# Fitting a nanobody to a DUF2292 protein

The surface this nanobody covers is formed by two helical stretches and a neighboring loop of a DUF2292 domain-containing protein from Alphaproteobacteria. All structures and outcomes here come from calculation, not from binding measurements.

Target: MFIVQGKPREPEGIEKATADSREEALETASDFLNRGFPFVTVVGDGRVYTVDEFAMTVINRRKHGRSVAR

Starting nanobody: EVQLVESGGGLVQPGGSLRLSCTASGMKSIIHAMGWYRQAPGNQRELAATISRAGLTLYADSVKGRFTISRDKNTVYLQMNSLKPEDTAVYYCHLLPLSRYGSLKDYWGQGTQVTVSS

Modelled complex:
């Protein structure tokens, strides 16, 4: 389970969402970035990631490609 | 719609160099990572190198120190030096972007052949 956190440009609050997979967490983080949140993090694996760092974990888990059928 | 245009492959002698490029067009969302996977005959496709939007890089151990990935906006380059016969493969450009409908969707190029042979 992952927690995606975004701090809106306004000074109030932190928006949080949970995700059950790395792919879902990255989709949510991407949504926060597209909404213009200047600070987005992913919490999981016992640490806090930037979106860039977290995207690399998604790539690293895929570094031996699955089925390449189109 | 997204299109990937790859170039730079070919035939080269061992110890030689090649530079691959790939340009993504039609992309209006954030691209988290761009890079290259490769597939030799009879093998699974495997990551060679990737670079994030802030410049974090990841290389396969087999190419580290010989390949350099770089990115200029929606164009990714792979400088391949000190090429070996085991680098012979089809190299596929890869994008990891945000899907418009909330699903991540990998995009793949058509592939470019790299052959390293005496």
């Amino acid at each position: 389970m992952f927690i995606v956190q975004g701090k809106p440009r306004e000074p109030e609050g932190i928006e949080k969402a949970t995700a059950d997979s790395r792919e879902e967490a990255l989709e949510t983080a991407s949504d926060f970035l597209n909404r213009g949140f200047p600070f987005v993090t992913v919490v999981g694996d016992g640490r806090v990631y930037t979106v860039d760092e977290f995207a690399m974990t998604v790539i690293n888990r895929r570094k031996h490609g699955r089925s390449v059928a189109r | 719609e997204v299109q990937l245009v790859e170039s730079g492959g070919g035939l080269v002698q061992p110890g030689g160099s090649l530079r691959l490029s790939c340009t993504a067009s039609g992309m209006k969302s954030i691209i988290h990572a761009m890079g290259w996977y490769r597939q030799a005959p009879g093998n699974q496709r495997e990551l060679a190198a990737t670079i994030s939007r802030a410049g974090l890089t990841l290389y396969a151990d087999s190419v580290k120190g010989r390949f350099t990935i770089s990115r200029d906006k929606n164009t990714v380059y792979l400088q391949m030096n000190s090429l070996k016969p085991e680098d012979t493969a089809v190299y596929y450009c890869h994008l990891l972007p945000l899907s418009r409908y909330g699903s991540l969707k990998d995009y793949w190029g058509q592939g470019t052949q790299v052959t390293v042979s005496s």

Numbering is sequential along each chain rather than by an antibody scheme. Every swap is in the nanobody, and target residues are marked as such. Each mutant is built from, and compared with, the current lead, initially the starting design.

## 1. T50W, T57I, L98N

In CDR2, T50 rests against target I59 and T57 grazes target M56, while L98 in CDR3 meets target S30. How does swapping all three fare?

Result: The mutant is computed to be unfavorable, with no reliable pose. Tryptophan may crowd the interface, but no swap can be singled out.

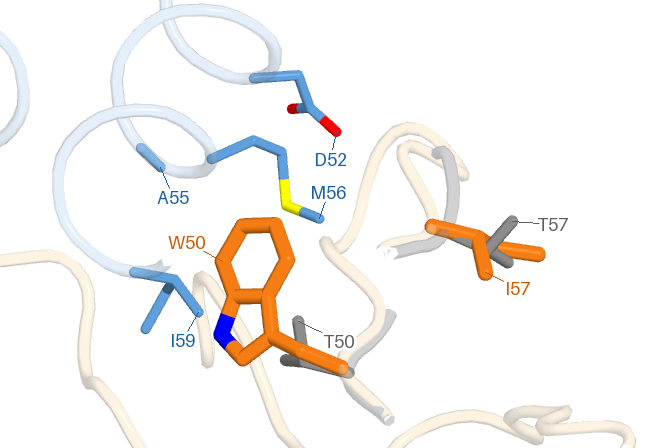
T50W and T57I overlaid on the earlier pose near target M56 and I59, with old side chains gray, new ones orange and target residues blue. The close-ups each come from a single predicted structure, whose polar contacts are dashed; the description keeps to bonds found in a majority of the models.

## 2. L56E, L96Q, L98H

L56 in CDR2 lies against target D52, E53 and M56, L96 in CDR3 against target I59, and L98 against target S30. Can polar residues replace these leucines?

Result: The calculation disfavors the mutant and cannot place it confidently. Lost hydrophobic packing and an acid facing acids are both plausible causes.

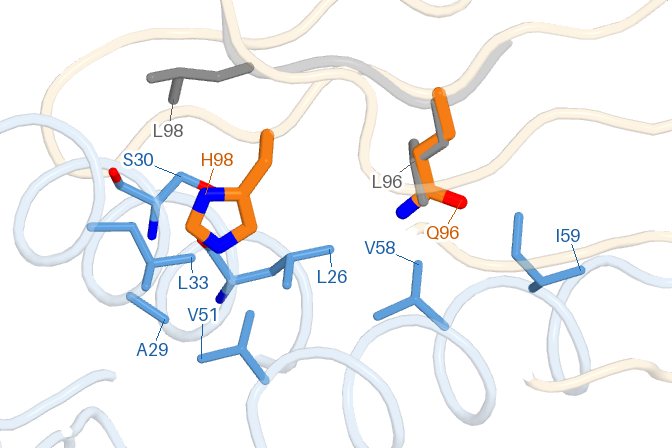
L96Q and L98H overlaid on the earlier pose near target S30, V58 and I59.

## 3. I30V

I30 in CDR1 has no lasting contact with the target. Does shortening it matter?

Result: The swap is predicted to be tolerated, and the lead stays. Valine makes no steady contact either.

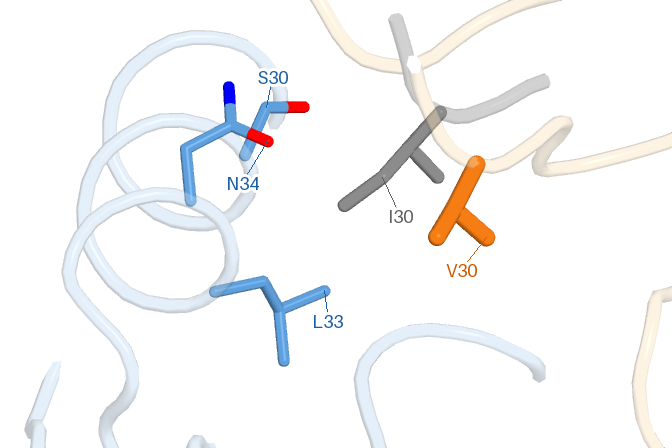
I30V near target S30, L33 and N34.

## 4. G55N

G55 in CDR2 only brushes target D52. What does adding an amide side chain do?

Result: The computed outcome is essentially unchanged, so the swap is not kept. Asparagine finds no steady partner on the target.

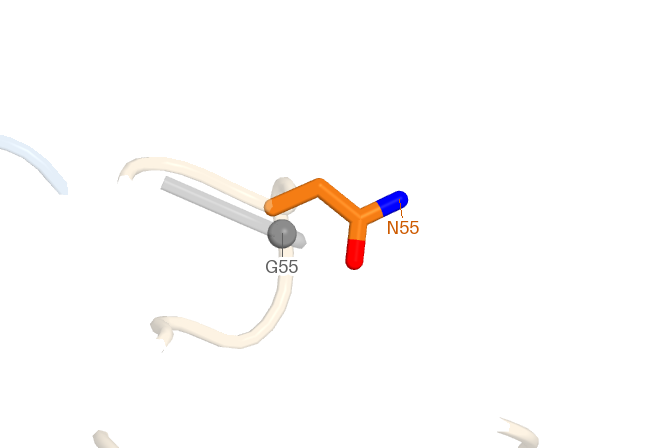
G55N, with no target residue near enough to draw.

## 5. H94F, L98R, S103R

In CDR3, H94 grazes target I59, L98 meets target S30, and S103 skims target E27. What do larger residues bring?

Result: The mutant is predicted to be neutral and is set aside. F94 packs against target I59, and R98 reaches target L33 and N34, hydrogen-bonding to the latter. Extra contacts need not add up to a gain.

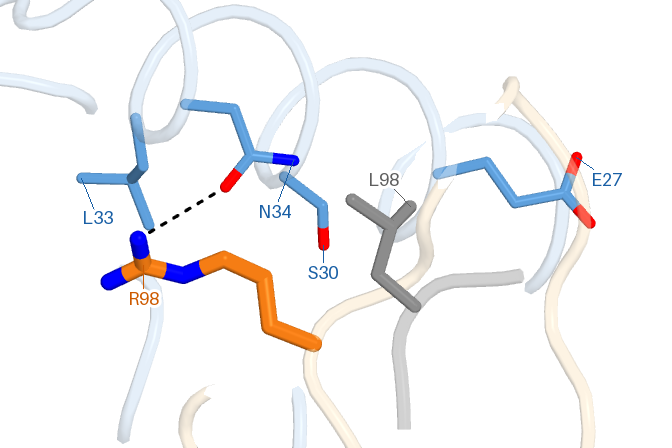
L98R beside target S30, L33 and N34.

## 6. G102N, S103K

Both CDR3 residues make only glancing contact with target E27. How do an amide and a positive charge fare here?

Result: The pair is predicted to stabilize the complex, giving a new lead. Both still only skim E27, while framework R45 gains contact with target S67. Lysine may complement the acidic surface, but the contacts offer no clear explanation.

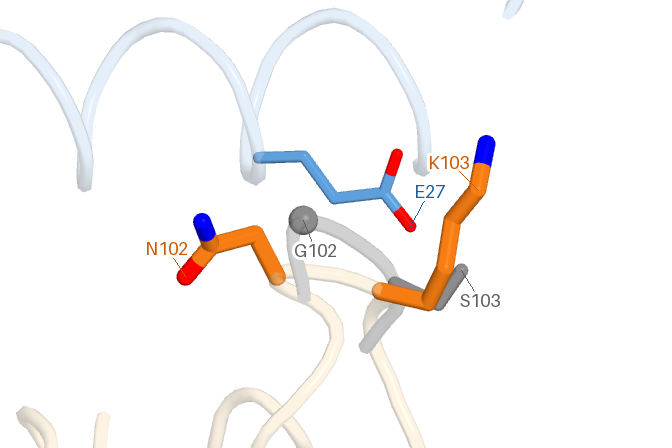
G102N and S103K near target E27.

## 7. I30E, S52W, L96M

In the current lead, I30 touches target L33, S52 in CDR2 hydrogen-bonds to target D52, and L96 sits against target V58 and I59. What follows from changing all three?

Result: The mutant is predicted to be severely damaging, with no dependable pose. Tryptophan replaces a small hydrogen-bonding hydroxyl with a bulky ring, though the other swaps may contribute.

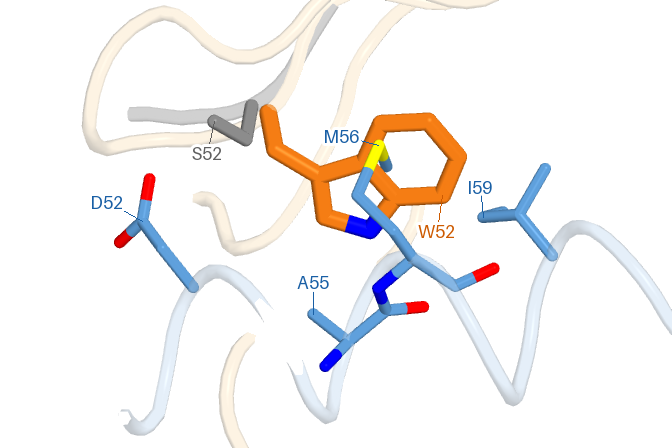
S52W overlaid on the earlier pose near target D52 and M56.

## 8. A54G, L56E, L58S

Along CDR2, A54 contacts target D52, L56 target D52 and E53, and L58 target N60. Does a more polar loop suit them?

Result: The combination is computed to be unfavorable. G54 keeps the backbone hydrogen bond to D52 and S58 forms one to N60, but nanobody S52 loses its bond to D52. E56 sits close to target E53, suggesting charge repulsion.

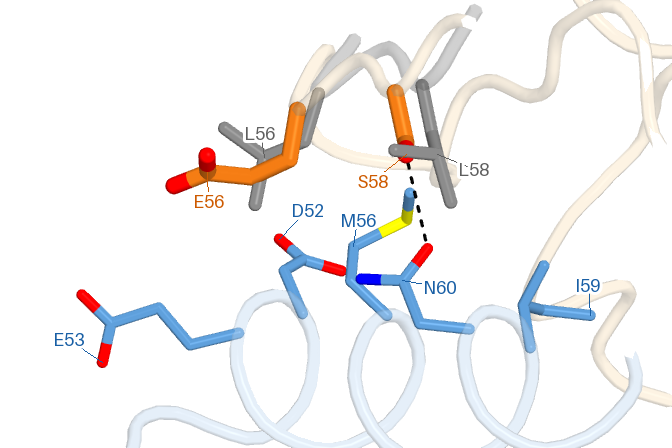
L56E and L58S near target D52, E53 and N60.

## 9. R53N, L104Y

The backbone of R53 in CDR2 hydrogen-bonds to target D52. L104 in CDR3 lies across target E23, L26 and E27. Can their side chains be exchanged?

Result: The mutant is predicted to destabilize the complex, and its pose is uncertain. Losing a positive charge near D52 or fitting in a larger ring could be responsible.

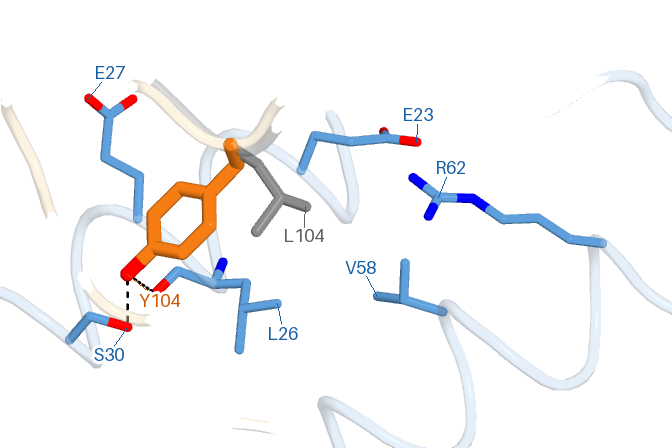
L104Y near target E23, L26 and E27.

## 10. L96G

L96 nestles against target V58 and I59. What happens without its side chain?

Result: This lone swap is strongly disfavored by the calculation, leaving no trustworthy pose. Leucine probably supplies a hydrophobic anchor, and glycine may also loosen the loop.

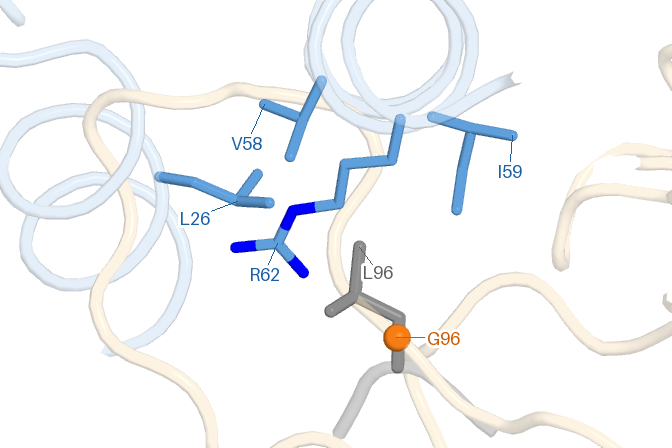
L96G overlaid on the earlier pose near target V58 and I59.

## 11. H32F, L98V, D106E

H32 in CDR1 touches target L26 and A55 and hydrogen-bonds to target S30. In CDR3, L98 meets target E27 and S30, and D106 forms a salt bridge with target R62. How do these swaps combine?

Result: The calculation finds little difference, and the lead stands. F32 loses the hydrogen bond but reaches target V51, V98 retains S30, and E106 pairs with target R62 and R66. Gains and losses may cancel.

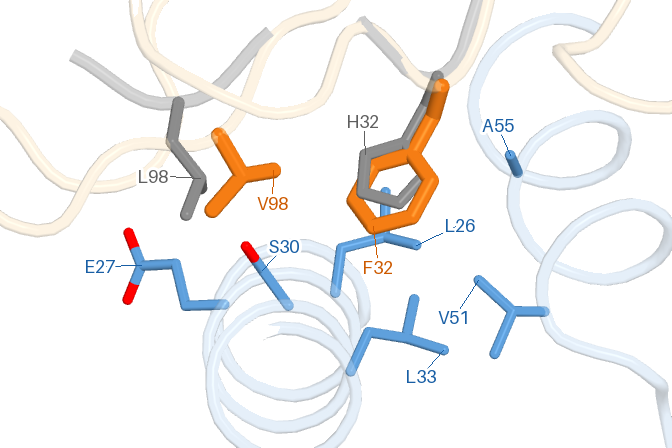
H32F and L98V near target L26, S30 and V51.

## 12. L56W, L96S, N102R

L56 borders target D52 and E53, L96 contacts target V58 and I59, and N102 skims target E27. What comes of enlarging two and shrinking one?

Result: The mutant is predicted to be damaging and cannot be placed reliably. Given L96G, losing that leucine is the likeliest cause.

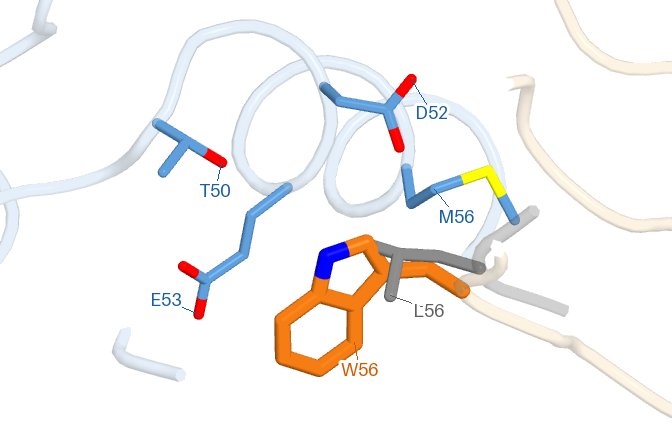
L56W near target D52, E53 and M56.

## 13. I30L, L96R, D106E

I30 touches target L33, L96 covers target V58 and I59, and D106 pairs with target R62. How does an arginine fare alongside two conservative swaps?

Result: The complex is predicted to be greatly destabilized, and no convincing pose emerges. A charge against hydrophobic V58 and I59 is the main suspect.

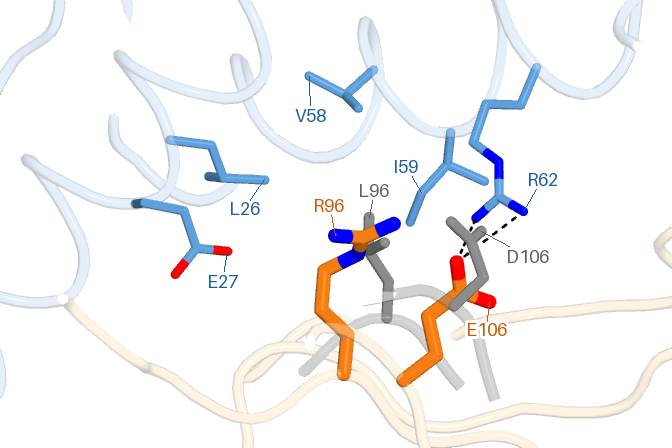
L96R and D106E near target V58, I59 and R62.

## 14. L98V

L98 lies against target E27 and S30. What does valine do on its own?

Result: The swap is computed to be favorable and joins the lead. V98 keeps S30 but lets go of E27, and framework R45 loses contacts. A compact side chain may fit better, though the contacts do not show why. In mutant 11, the accompanying swaps apparently offset the benefit.

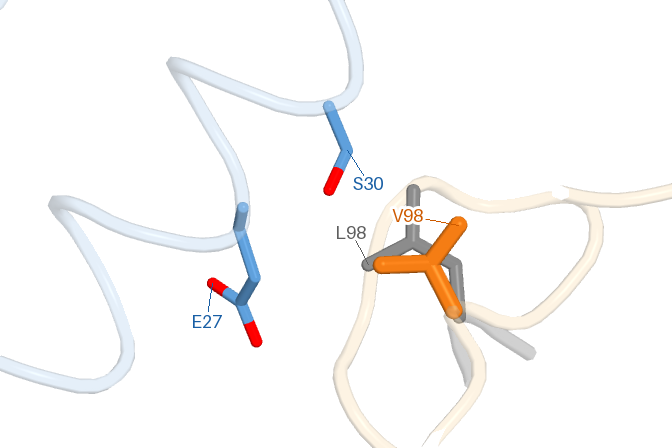
L98V beside target E27 and S30.

## 15. K103A, D106E

K103 now rests against target E27, and D106 pairs with target R62. What if the lysine is trimmed and the acid lengthened?

Result: The pair is computed to be highly unfavorable. Yet E106 keeps the salt bridge, and the backbones of N102 and A103 hydrogen-bond to E27. Since D106E also appears in a neutral mutant, losing lysine's charge may matter more, but neither swap is tested alone.

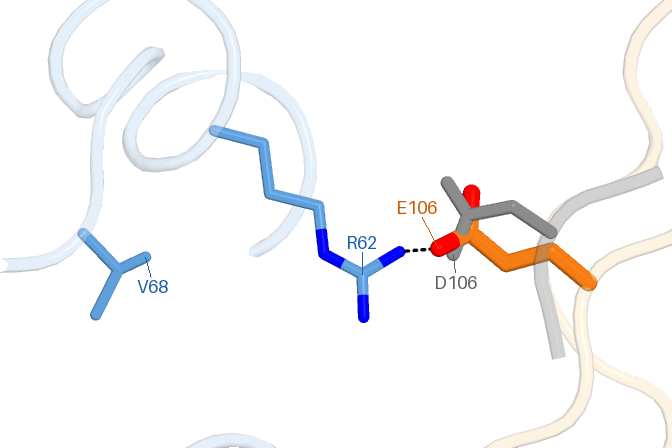
D106E near target R62 and V68.

## 16. A33V, L58N, P97L

A33 in CDR1 touches target I59, L58 meets target I59 and N60, and P97 in CDR3 has no steady partner. How does this trio of swaps fare?

Result: The mutant is predicted to be advantageous and becomes the lead. V33 spans target A55, M56 and I59, N58 hydrogen-bonds to target N60, and L97 makes no lasting contact. CDR1 also shifts, with H32 leaving the interface and I31 meeting target L26, S30 and L33. Fuller packing and a matched amide may both help, but the credit cannot be divided.

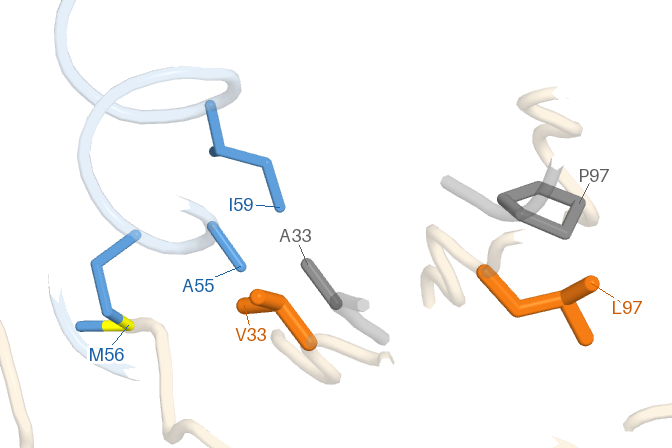
A33V and P97L with target A55, M56 and I59.

## 17. S52L, L96Q, N102S

S52 hydrogen-bonds to target D52, and L96 contacts target V58 and I59. N102 now hydrogen-bonds to target S30, D31 and N34. What do these replacements do?

Result: The calculation heavily disfavors the mutant and yields no secure pose. Each swap plausibly costs something, since leucine lacks a hydroxyl, glutamine is polar, and serine has less reach than asparagine.

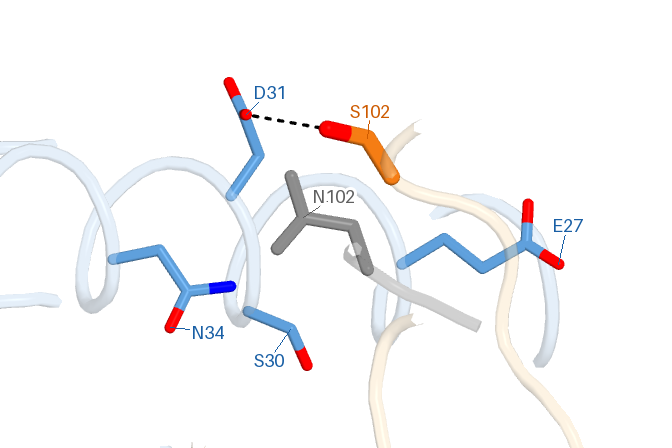
N102S near target S30, D31 and N34.

## What this target wants

Mutant 16 is the best design overall, carrying A33V, L58N, P97L, L98V, G102N and S103K. It is favored over the start by a wide margin, and its predicted interface is confident.

Final nanobody: EVQLVESGGGLVQPGGSLRLSCTASGMKSIIHVMGWYRQAPGNQRELAATISRAGLTNYADSVKGRFTISRDKNTVYLQMNSLKPEDTAVYYCHLLLVSRYNKLKDYWGQGTQVTVSS

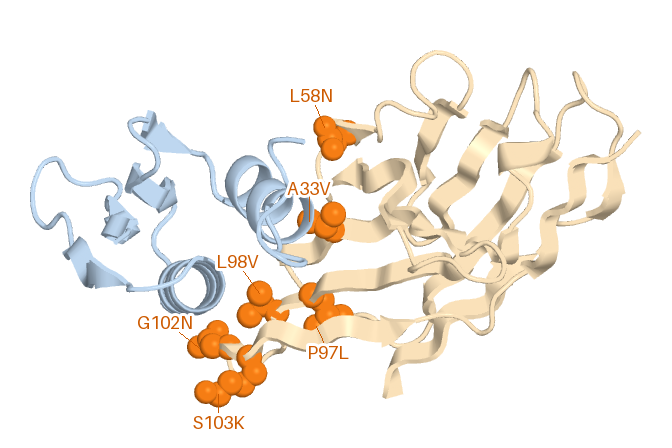
The final complex, with the target pale blue, the nanobody pale orange and side chains that differ from the start as orange spheres.

The predictions favor hydrophobic cover for target A55, M56, V58 and I59, supplied chiefly by nanobody V33 and L96. Every mutant replacing L96 fares worse, though only glycine is tested alone. On the other helix, the nanobody's I31, compact V98 and L104 cover the stretch from target E23 to L33.

Around this core, the favored design has polar partners: S52 and the CDR2 backbone for target D52, N58 for target N60, N102 for target S30, D31 and N34, and D106 for target R62. The calculations also lean toward keeping lysine at nanobody position 103.

On the evidence of combined swaps, they discourage an acid at nanobody position 56, beside target D52 and E53, and bulky residues at nanobody positions 50 and 52.